User: How does a nanobody grip a helical surface where hydrophobic side chains lie among both acidic and basic ones? The target is a Fic/DOC family protein from Eubacteriales.

Target: MQPLTTEPDFTYYKNLHRMLFEELYDWAGQVRTINMSKLRTAFCPAMEIETTANKVFARLKANRYLSALPRVELISELADLYDSINYLHPFREGNGRVQRLYFRQLARWIGRSINFAEVDGDRMMIATIHASAGVMDDLRQVFDKILE

Starting nanobody: EVQLQASGGGLVQAGGSLRLSCAASGRTSRIATMAWFRQAPGKEREFVTAISLRHGIDSYTDSVKGRFTISRDNAKNTVYLEMNSLKPEDTAVYYCATARQSLLFTAGTEGRYDYWGQGTQVTVSS

Predicted structure:
């Protein structure tokens, strides 16, 4: 259990994976070393994961973890961040579960709430596939539904 | 199917200026991000700047901040790179690239870009 006073940076993200999977995988919390793809979409090259993650989370930190955004802008930024972390795909397994946990914690950190139970897994999967092809409408609609 | 034509390169003295152009044709309505990358001899290609067309947000690598400006001409489906106070270290082939995503968080990541131009040479002499 990580306290809300811990800054939700990439170290925090990796620690969430360790917390969730340490009893299952000896590599819990460690970024993958092999390149991966899903269907026809390549994820971030393994050699670039740390560098790419540092840039993503640096921008997030520079924007105060999205804490000062009105709802419409927050939805758009959350959807783009979700797509960016999908591309990053930092671990060999458990990426989806860590990602959903992280977004719940990020929302909590900035005084908001996200409830992924408001959307079924097939709708989320389709939305992320469309986002990877540049069509963000479905993913924004998902966040509009799940963000309180 | 997006085709990108980069132009405007050349030889310039240090301290000088150049303006690069990248004209997009084909299915340009799907473009959400346009960017410039550069590759110096013997080095890996590196991010220079990008503009998110839906949000109007631009970003720059640190070494070019305050000297380079990215802009877009909507009527011509063209982006420009205004390069001022050029240094010999700016010598490279400059490539434009486009992506279908806004890339607010991953603009500097080559793997996110769908289409690439052929490049234009910029040479800055001392």
């Amino acid at each position: 259990m990580q306290p809300l006073t811990t800054e939700p940076d990439f170290t925090y993200y990796k620690n969430l994976h360790r917390m969730l999977f340490e009893e299952l995988y000896d590599w819990a919390g460690q970024v993958r070393t092999i390149n991966m793809s899903k269907l026809r979409t390549a994820f971030c090259p393994a050699m670039e994961i740390e560098t790419t993650a540092n840039k993503v989370f640096a921008r997030l930190k520079a924007n105060r973890y999205l804490s000062a955004l009105p709802r419409v802008e927050l939805i758009s930024e959350l959807a783009d961040l979700y797509d960016s972390i999908n591309y990053l795909h930092p671990f060999r397994e458990g990426n989806g579960r860590v990602q959903r946990l992280y977004f719940r914690q990020l929302a909590r950190w900035i005084g908001r709430s996200i409830n992924f139970a408001e959307v079924d897994g097939d709708r989320m999967m389709i939305a992320t596939i469309h986002a990877s092809a540049g069509v963000m409408d479905d993913l924004r609609q998902v966040f509009d539904k799940i963000l309180e | 199917e997006v085709q990108l034509q980069a132009s405007g390169g050349g030889l310039v003295q240090a301290g000088g200026s150049l303006r690069l152009s990248c004209a997009a044709s084909g299915r340009t309505s799907r473009i959400a991000t346009m960017a410039w990358f550069r590759q110096a001899p013997g080095k890996e290609r590196e991010f220079v700047t990008a503009i998110s067309l839906r949000h109007g947000i631009d970003s720059y690598t640190d070494s070019v901040k305050g000297r380079f400006t990215i802009s877009r001409d909507n009527a011509k489906n063209t982006v420009y790179l205004e390069m001022n106070s050029l240094k010999p270290e700016d010598t490279a082939v400059y490539y434009c690239a486009t992506a279908r995503q806004s890339l607010l968080f991953t603009a500097g990541t080559e793997g996110r870009y769908d289409y690439w131009g052929q490049g234009t040479q910029v040479t800055v002499s001392s």

Model: It has to cover the hydrophobic patch while accommodating the surrounding charges. Initially, Phe105 in the binder's CDR3 loop lies against target Val56, Arg59, Leu60, Asp80 and Leu81, while binder Arg112 pairs with target Asp83. Numbering is sequential along each chain. All structures and binding effects here are computed, not measured.

User: Each candidate makes replacements in the incumbent, the best binder so far. Would Arg54→Ile, Ser102→Asp, Phe105→Ala and Arg112→Lys hurt its grip?

Model: Yes, predicted binding is far weaker, and no reliable pose emerges. Alanine removes the ring covering the hydrophobic patch, and Asp102 would put negative charge near target Asp80. Either could outweigh removing CDR2's Arg54 from beside the like-charged target Arg140.

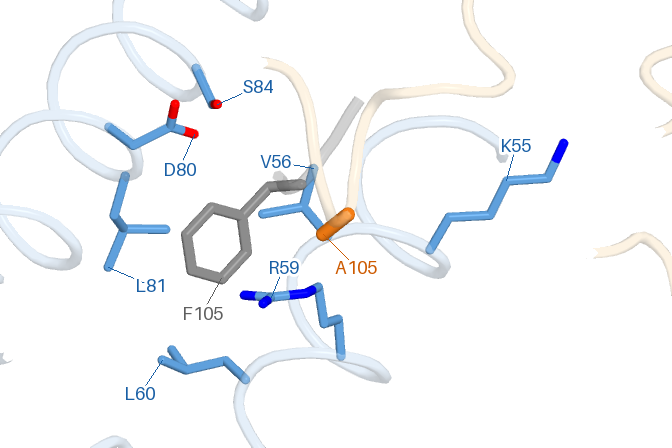
Phe105→Ala overlaid on the earlier pose near target Val56, Leu60 and Leu81, with the old side chain gray, the new orange and target residues blue. Only one of the repeated predictions is pictured each time, with dashes for its possible hydrogen bonds; some don't hold up in repeat predictions, and the text doesn't count them.

User: Does a candidate with Leu104→Ser, Ala107→Pro and Thr109→Val gain or lose affinity?

Model: It gains predicted affinity and becomes the incumbent. Ser104 hydrogen-bonds to target Asp80, where leucine offered packing and a backbone bond. Pro107 rests against target Arg59, which alanine did not steadily reach, and Val109 keeps the contact with target Tyr87. Binder Gln101 and Ser102 gain hydrogen bonds to target Asp83 and Asp80, respectively. Proline may stiffen CDR3 usefully, though its effect is not isolated.

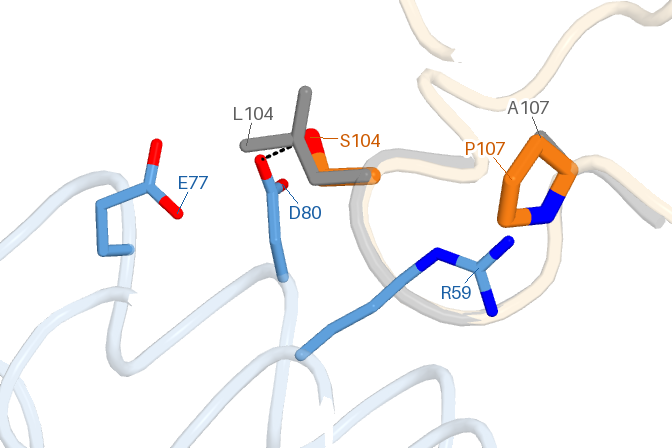
Leu104→Ser and Ala107→Pro beside target Arg59, Glu77 and Asp80.

User: Is binding diminished with Gln101→Lys and Gly108→Asp?

Model: No, it is predicted to be greatly enhanced, and both replacements carry forward. Lys101 turns glutamine's hydrogen bond with target Asp83 into a salt bridge, lies along target Gly134 and Met136, and bonds to the backbone of target Ala131. Where glycine had no stable partner, Asp108 forms salt bridges with target Lys55 and Arg59. Matching each region with its opposite charge probably explains the gain.

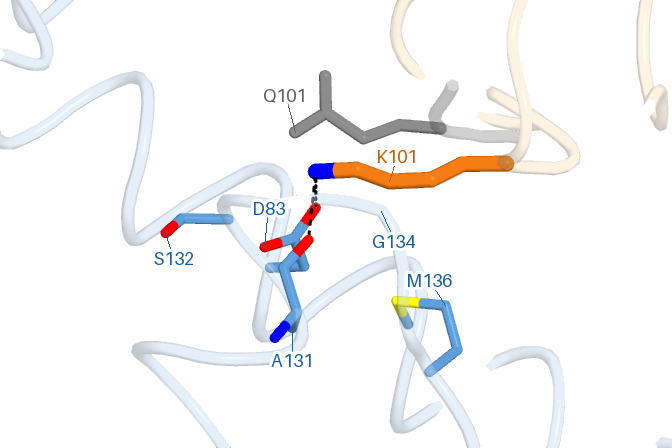
Gln101→Lys among target Asp83, Ala131, Gly134 and Met136.

User: Is the candidate with Arg100→Leu and Lys101→His worse at binding than the incumbent?

Model: Yes, far worse in the prediction. Leu100 cannot reproduce arginine's hydrogen bond to the backbone of target Ala133. His101 bonds to the target backbone at Ala131 and Ser132 but loses the Asp83 salt bridge, plausibly because histidine is shorter and mostly neutral.

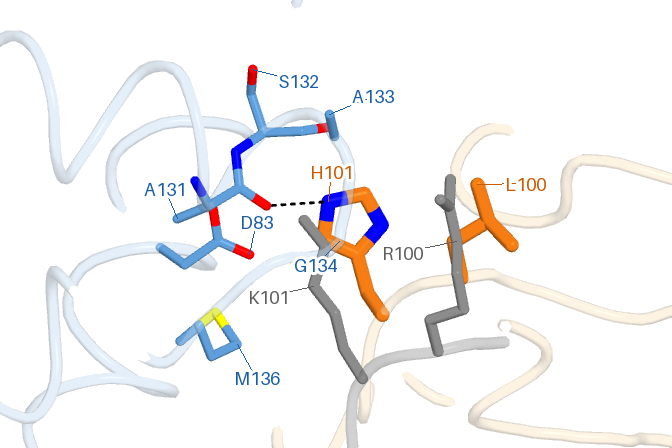
Lys101→His and Arg100→Leu near target Asp83, Ser132 and Ala133.

User: What do Asp108→Glu and Arg112→Pro do to binding?

Model: They sharply weaken modelled binding, leaving no dependable pose. Proline cannot supply Arg112's salt bridge to target Asp83 or its hydrogen bond to target Ser84, and may distort the loop. Glutamate keeps the charge at 108, but its extra length might fit poorly.

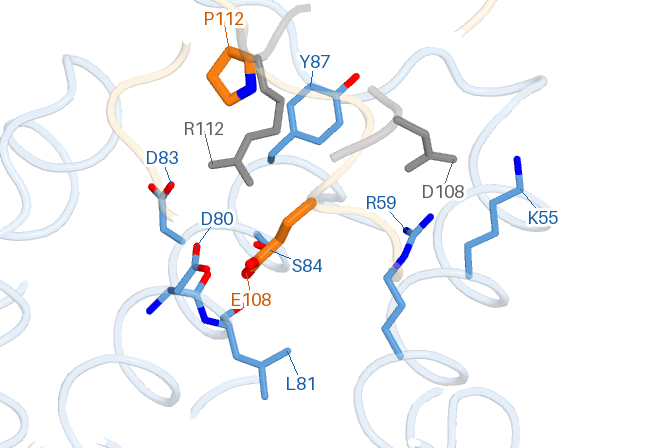
Arg112→Pro and Asp108→Glu overlaid on the earlier pose, with target Lys55, Arg59, Asp83 and Tyr87.

User: Are Lys101→Arg, Leu103→Ile and Pro107→Thr an improvement or a regression?

Model: A large predicted regression, with the binder's placement uncertain. Arginine's broader tip may not fit where lysine meets target Asp83, and threonine gives up the proline ring against target Arg59. Leu103 only grazes the target, so its contacts explain little.

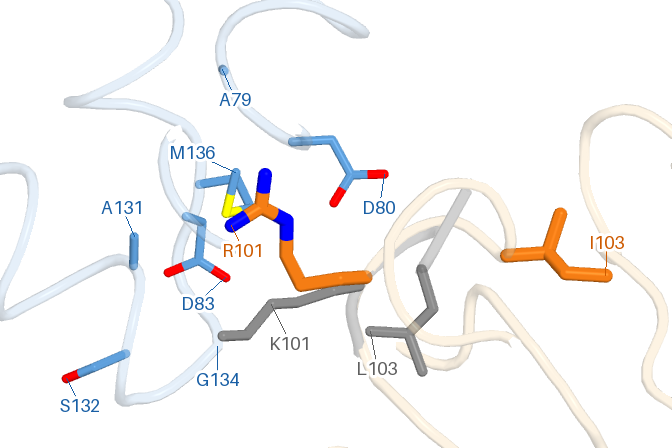
Lys101→Arg and Leu103→Ile overlaid on the earlier pose, with target Asp80, Asp83 and Met136.

User: Would Phe105→Ile and Pro107→Asn hurt the binder's grip?

Model: Yes, binding is expected to fall steeply, and no clear pose is found. Branched, smaller isoleucine probably covers target Val56, Leu60 and Leu81 less well than a flat ring, while asparagine removes proline's constraint on the loop.

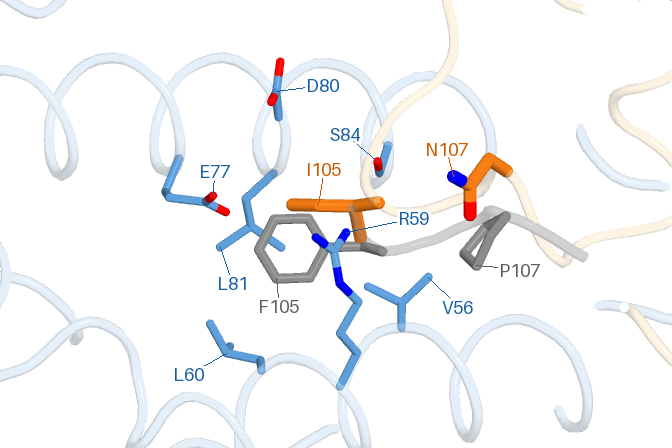
Phe105→Ile and Pro107→Asn near target Val56, Arg59 and Leu60.

User: With Arg100→Leu and Ser104→Lys, is affinity gained or lost?

Model: Much of the computed affinity is lost, along with any trustworthy pose. Ser104 hydrogen-bonds to target Glu77 and Asp80 in the incumbent, so lysine looks complementary, yet it may be too long. Leu100 again removes arginine's hydrogen-bonding group, so the cause stays ambiguous.

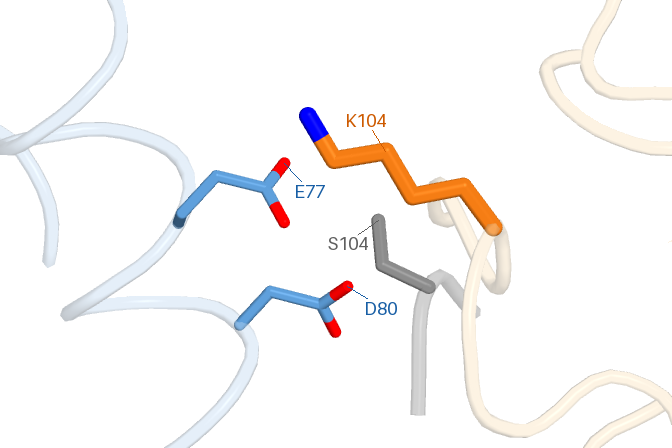
Ser104→Lys overlaid on the earlier pose beside target Glu77 and Asp80.

User: Is binding diminished by Ser104→Ala, Phe105→Ile, Asp108→Glu and Arg112→Trp?

Model: Yes, heavily, by prediction. Without a settled pose, I can only infer the cause: the loop simultaneously loses the hydroxyl facing target Glu77, the ring on the hydrophobic patch and a positive charge beside target Asp83.

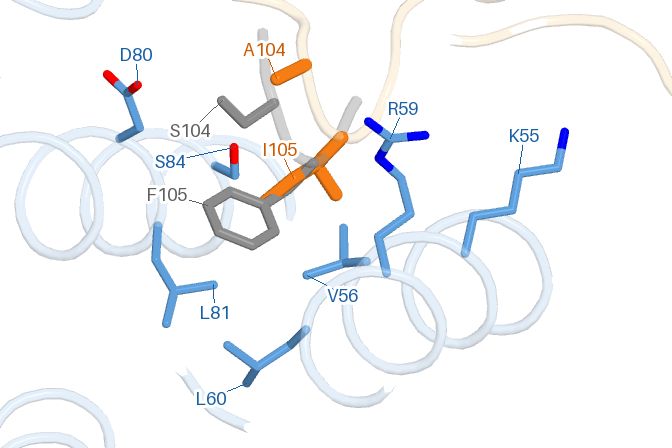
Phe105→Ile and Ser104→Ala near target Leu60, Asp80 and Leu81.

User: Is a candidate carrying Lys101→Arg, Ser104→Pro, Phe105→Ile and Arg112→Tyr worse than the incumbent?

Model: Yes, its modelled binding is far worse and its pose unresolved. Proline has neither a hydroxyl nor a backbone NH to donate to target Asp80, and tyrosine cannot form a salt bridge with target Asp83. These losses may compound the removal of Phe105.

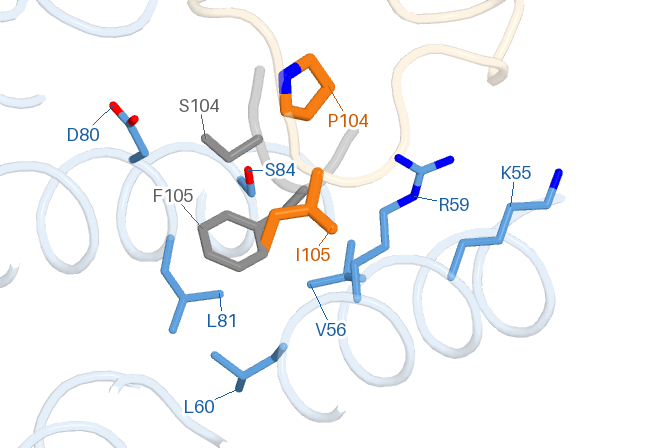
Phe105→Ile and Ser104→Pro near target Arg59, Leu60 and Asp80.

User: What happens to binding with Phe105→Leu and Asp108→Thr?

Model: It is predicted to weaken greatly, with no convincing pose. Leucine stays hydrophobic but offers less surface, and threonine has no charge for target Lys55 and Arg59. Packing and charge pairing probably both suffer.

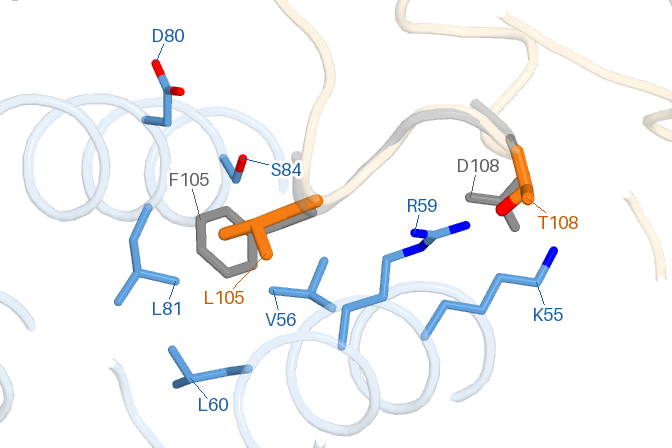
Phe105→Leu and Asp108→Thr near target Lys55, Arg59 and Leu60.

User: Do Ala32→Ser, Ser52→Asn, Ser104→Leu and Val109→Ile amount to an improvement or a regression?

Model: An improvement in predicted binding, making this the incumbent. In CDR2, Asn52 hydrogen-bonds to target Glu77, where serine had no lasting contact. Leu104 trades serine's side-chain bonds for packing against target Asn63 and Glu77, keeping its backbone bond to target Asp80. Ile109 stays on target Tyr87, and Ser32 in CDR1 just brushes target Arg140.

Binder His55 also engages target Glu73 and Glu77, and binder Arg30 pairs with target Asp137, although binder Arg112 lets go of target Ser84 and Tyr87. Spreading the interface beyond CDR3 may be the benefit. Since leucine leaves position 104 in one improved candidate and returns in another, neither it nor serine is clearly superior.

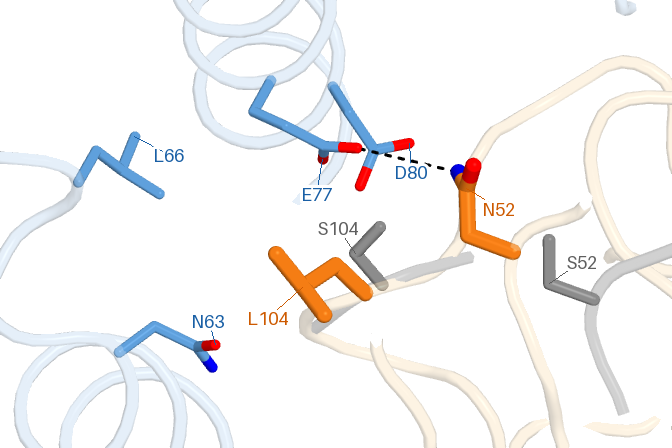
Ser104→Leu and Ser52→Asn beside target Asn63, Leu66, Glu77 and Asp80.

User: Would Ser102→Thr, Leu104→Gln and Phe105→Leu loosen the grip?

Model: Yes, computed binding is much weaker. Thr102 still bonds to target Asp80 but drops serine's bond to Glu77. Gln104 only skims the surface, and Leu105 lacks the ring's packing against target Leu66 and Asp80. Binder Arg30 and Asn52 also lose their partners, suggesting that CDR3 changes affect how the other loops sit.

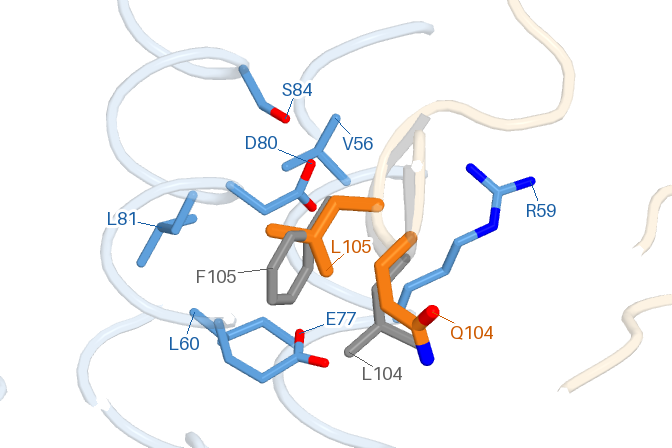
Phe105→Leu and Leu104→Gln near target Arg59, Leu60, Glu77 and Asp80.

User: Does the binder gain or lose affinity with Arg100→Thr, Ser102→Tyr and Ile109→Tyr?

Model: It loses a great deal of predicted affinity. Thr100 bonds to the backbone of target Gly134, giving up Ala133 and Arg140. Tyr102 bonds to target Ser76 instead of Glu77, and Tyr109 leaves target Tyr87 for target Thr52. The bulky rings find new partners, but these apparently do not compensate.

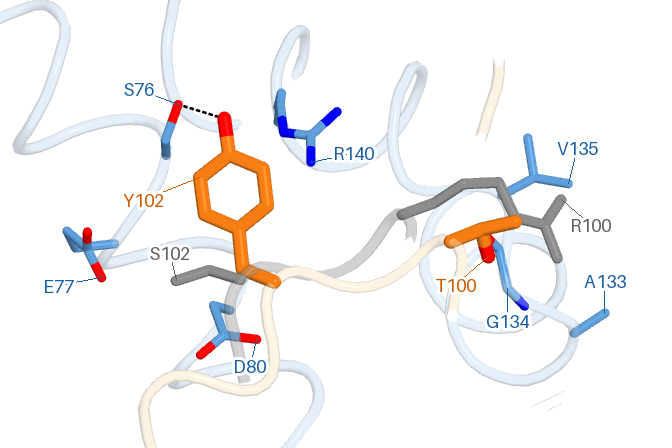
Arg100→Thr and Ser102→Tyr near target Ser76, Glu77, Gly134 and Arg140.

User: Is binding diminished with Asn52→Trp, Ser102→Arg and Asp108→Asn?

Model: Yes, it is expected to drop sharply. Trp52 and Arg102 lose their predecessors' hydrogen bonds to target Glu77, perhaps through excess bulk, despite arginine's favorable charge. Neutral Asn108 touches target Lys55 but cannot keep aspartate's salt bridges.

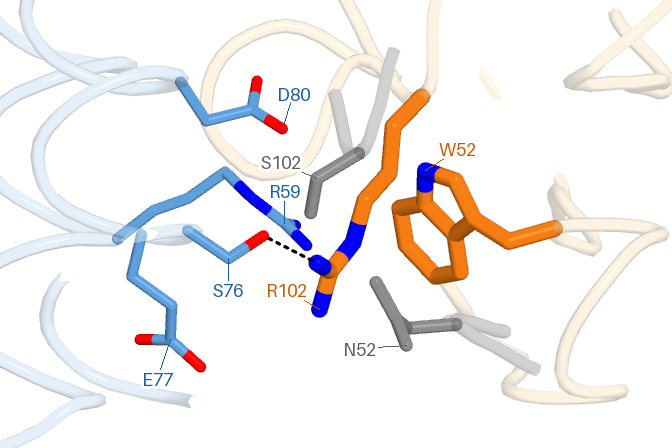
Ser102→Arg and Asn52→Trp near target Ser76, Glu77 and Asp80.

User: Is the candidate with Ile57→Lys, Phe105→Met, Pro107→Ile and Ile109→Val worse than the incumbent?

Model: Yes, far worse as modelled. Met105 misses target Val56 and Leu66, Ile107 scarcely reaches target Arg59, and Lys57 loses isoleucine's faint CDR2 contacts. Val109 keeps target Tyr87 and featured in earlier incumbents, so the missing phenylalanine and proline rings are likelier causes.

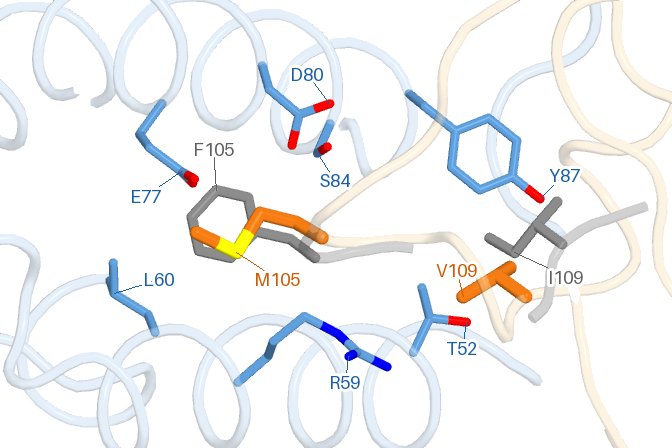
Phe105→Met and Ile109→Val near target Thr52, Arg59, Leu60 and Tyr87.

User: What do Thr106→Ser and Asp108→Tyr do to binding?

Model: They weaken predicted binding severely. Position 106 makes only glancing contact either way, whereas Tyr108 exchanges the salt bridges to target Lys55 and Arg59 for packing against Lys55. The lost charge is the likelier cause, though backbone bonds at binder Leu104 and Phe105 also change.

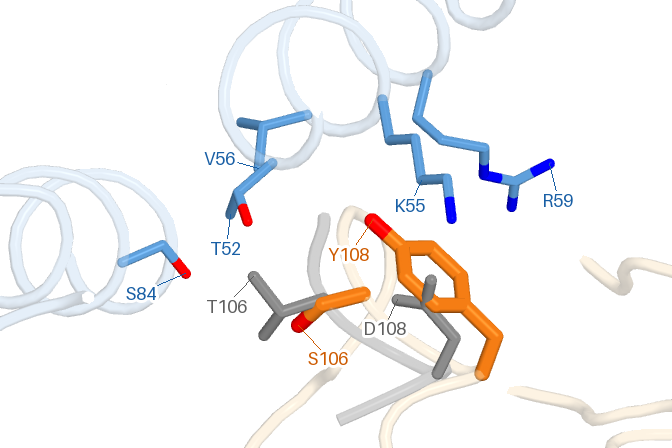
Asp108→Tyr and Thr106→Ser near target Lys55, Arg59 and Ser84.

User: Are Asn52→Tyr, Phe105→Met and Asp108→Val an improvement or a regression?

Model: A large regression in computed binding, without a credible pose. The candidate gives up the amide facing target Glu77, the aromatic ring at 105 and the acid facing target Lys55 and Arg59. Any of these could contribute.

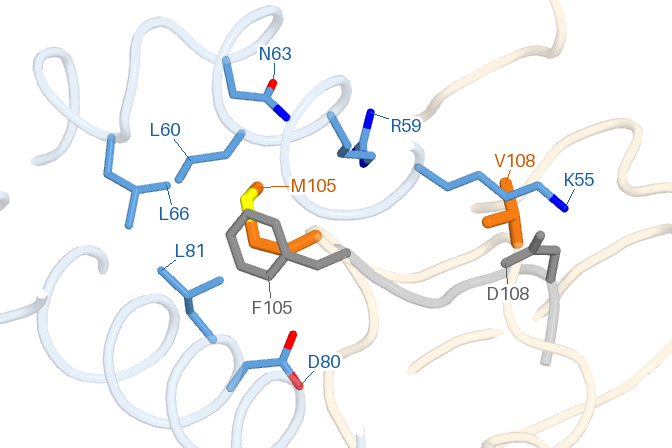
Phe105→Met and Asp108→Val near target Lys55, Arg59, Leu60 and Leu66.

User: Which design is best overall, and what does this target want?

Model: The best carries Ala32→Ser, Ser52→Asn, Gln101→Lys, Ala107→Pro, Gly108→Asp and Thr109→Ile, with Leu104 restored. Its predicted binding is far better than the starting nanobody's, and its interface is modelled with confidence.

Final design: EVQLQASGGGLVQAGGSLRLSCAASGRTSRISTMAWFRQAPGKEREFVTAINLRHGIDSYTDSVKGRFTISRDNAKNTVYLEMNSLKPEDTAVYYCATARKSLLFTPDIEGRYDYWGQGTQVTVSS

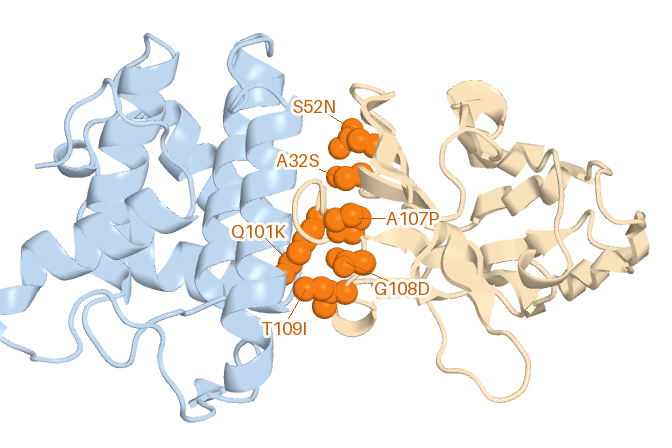
The final complex, with the target pale blue, the binder pale orange and side chains that differ from the start as orange spheres.

The predictions favor a CDR3 with an aromatic center flanked by matched charges. Binder Phe105 covers the target patch around Val56, Leu60, Leu66 and Leu81. Binder Lys101 and Arg112 pair with target Asp83, and binder Asp108 with target Lys55 and Arg59.

Around that core, they favor Arg100 against the target backbone, a small hydroxyl at 102, leucine or serine at 104, proline at 107, and valine or isoleucine at 109 against target Tyr87. The binder backbone from 102 to 104 bonds to target Asp80. Binder Asn52 and His55 extend the interface to target Glu77, and binder Arg30 to target Asp137.

They disfavor candidates that shrink Phe105, neutralize or reshape the paired charges, or put bulky residues at binder positions 52 and 102. Because replacements always come in groups, each single-position preference remains an inference.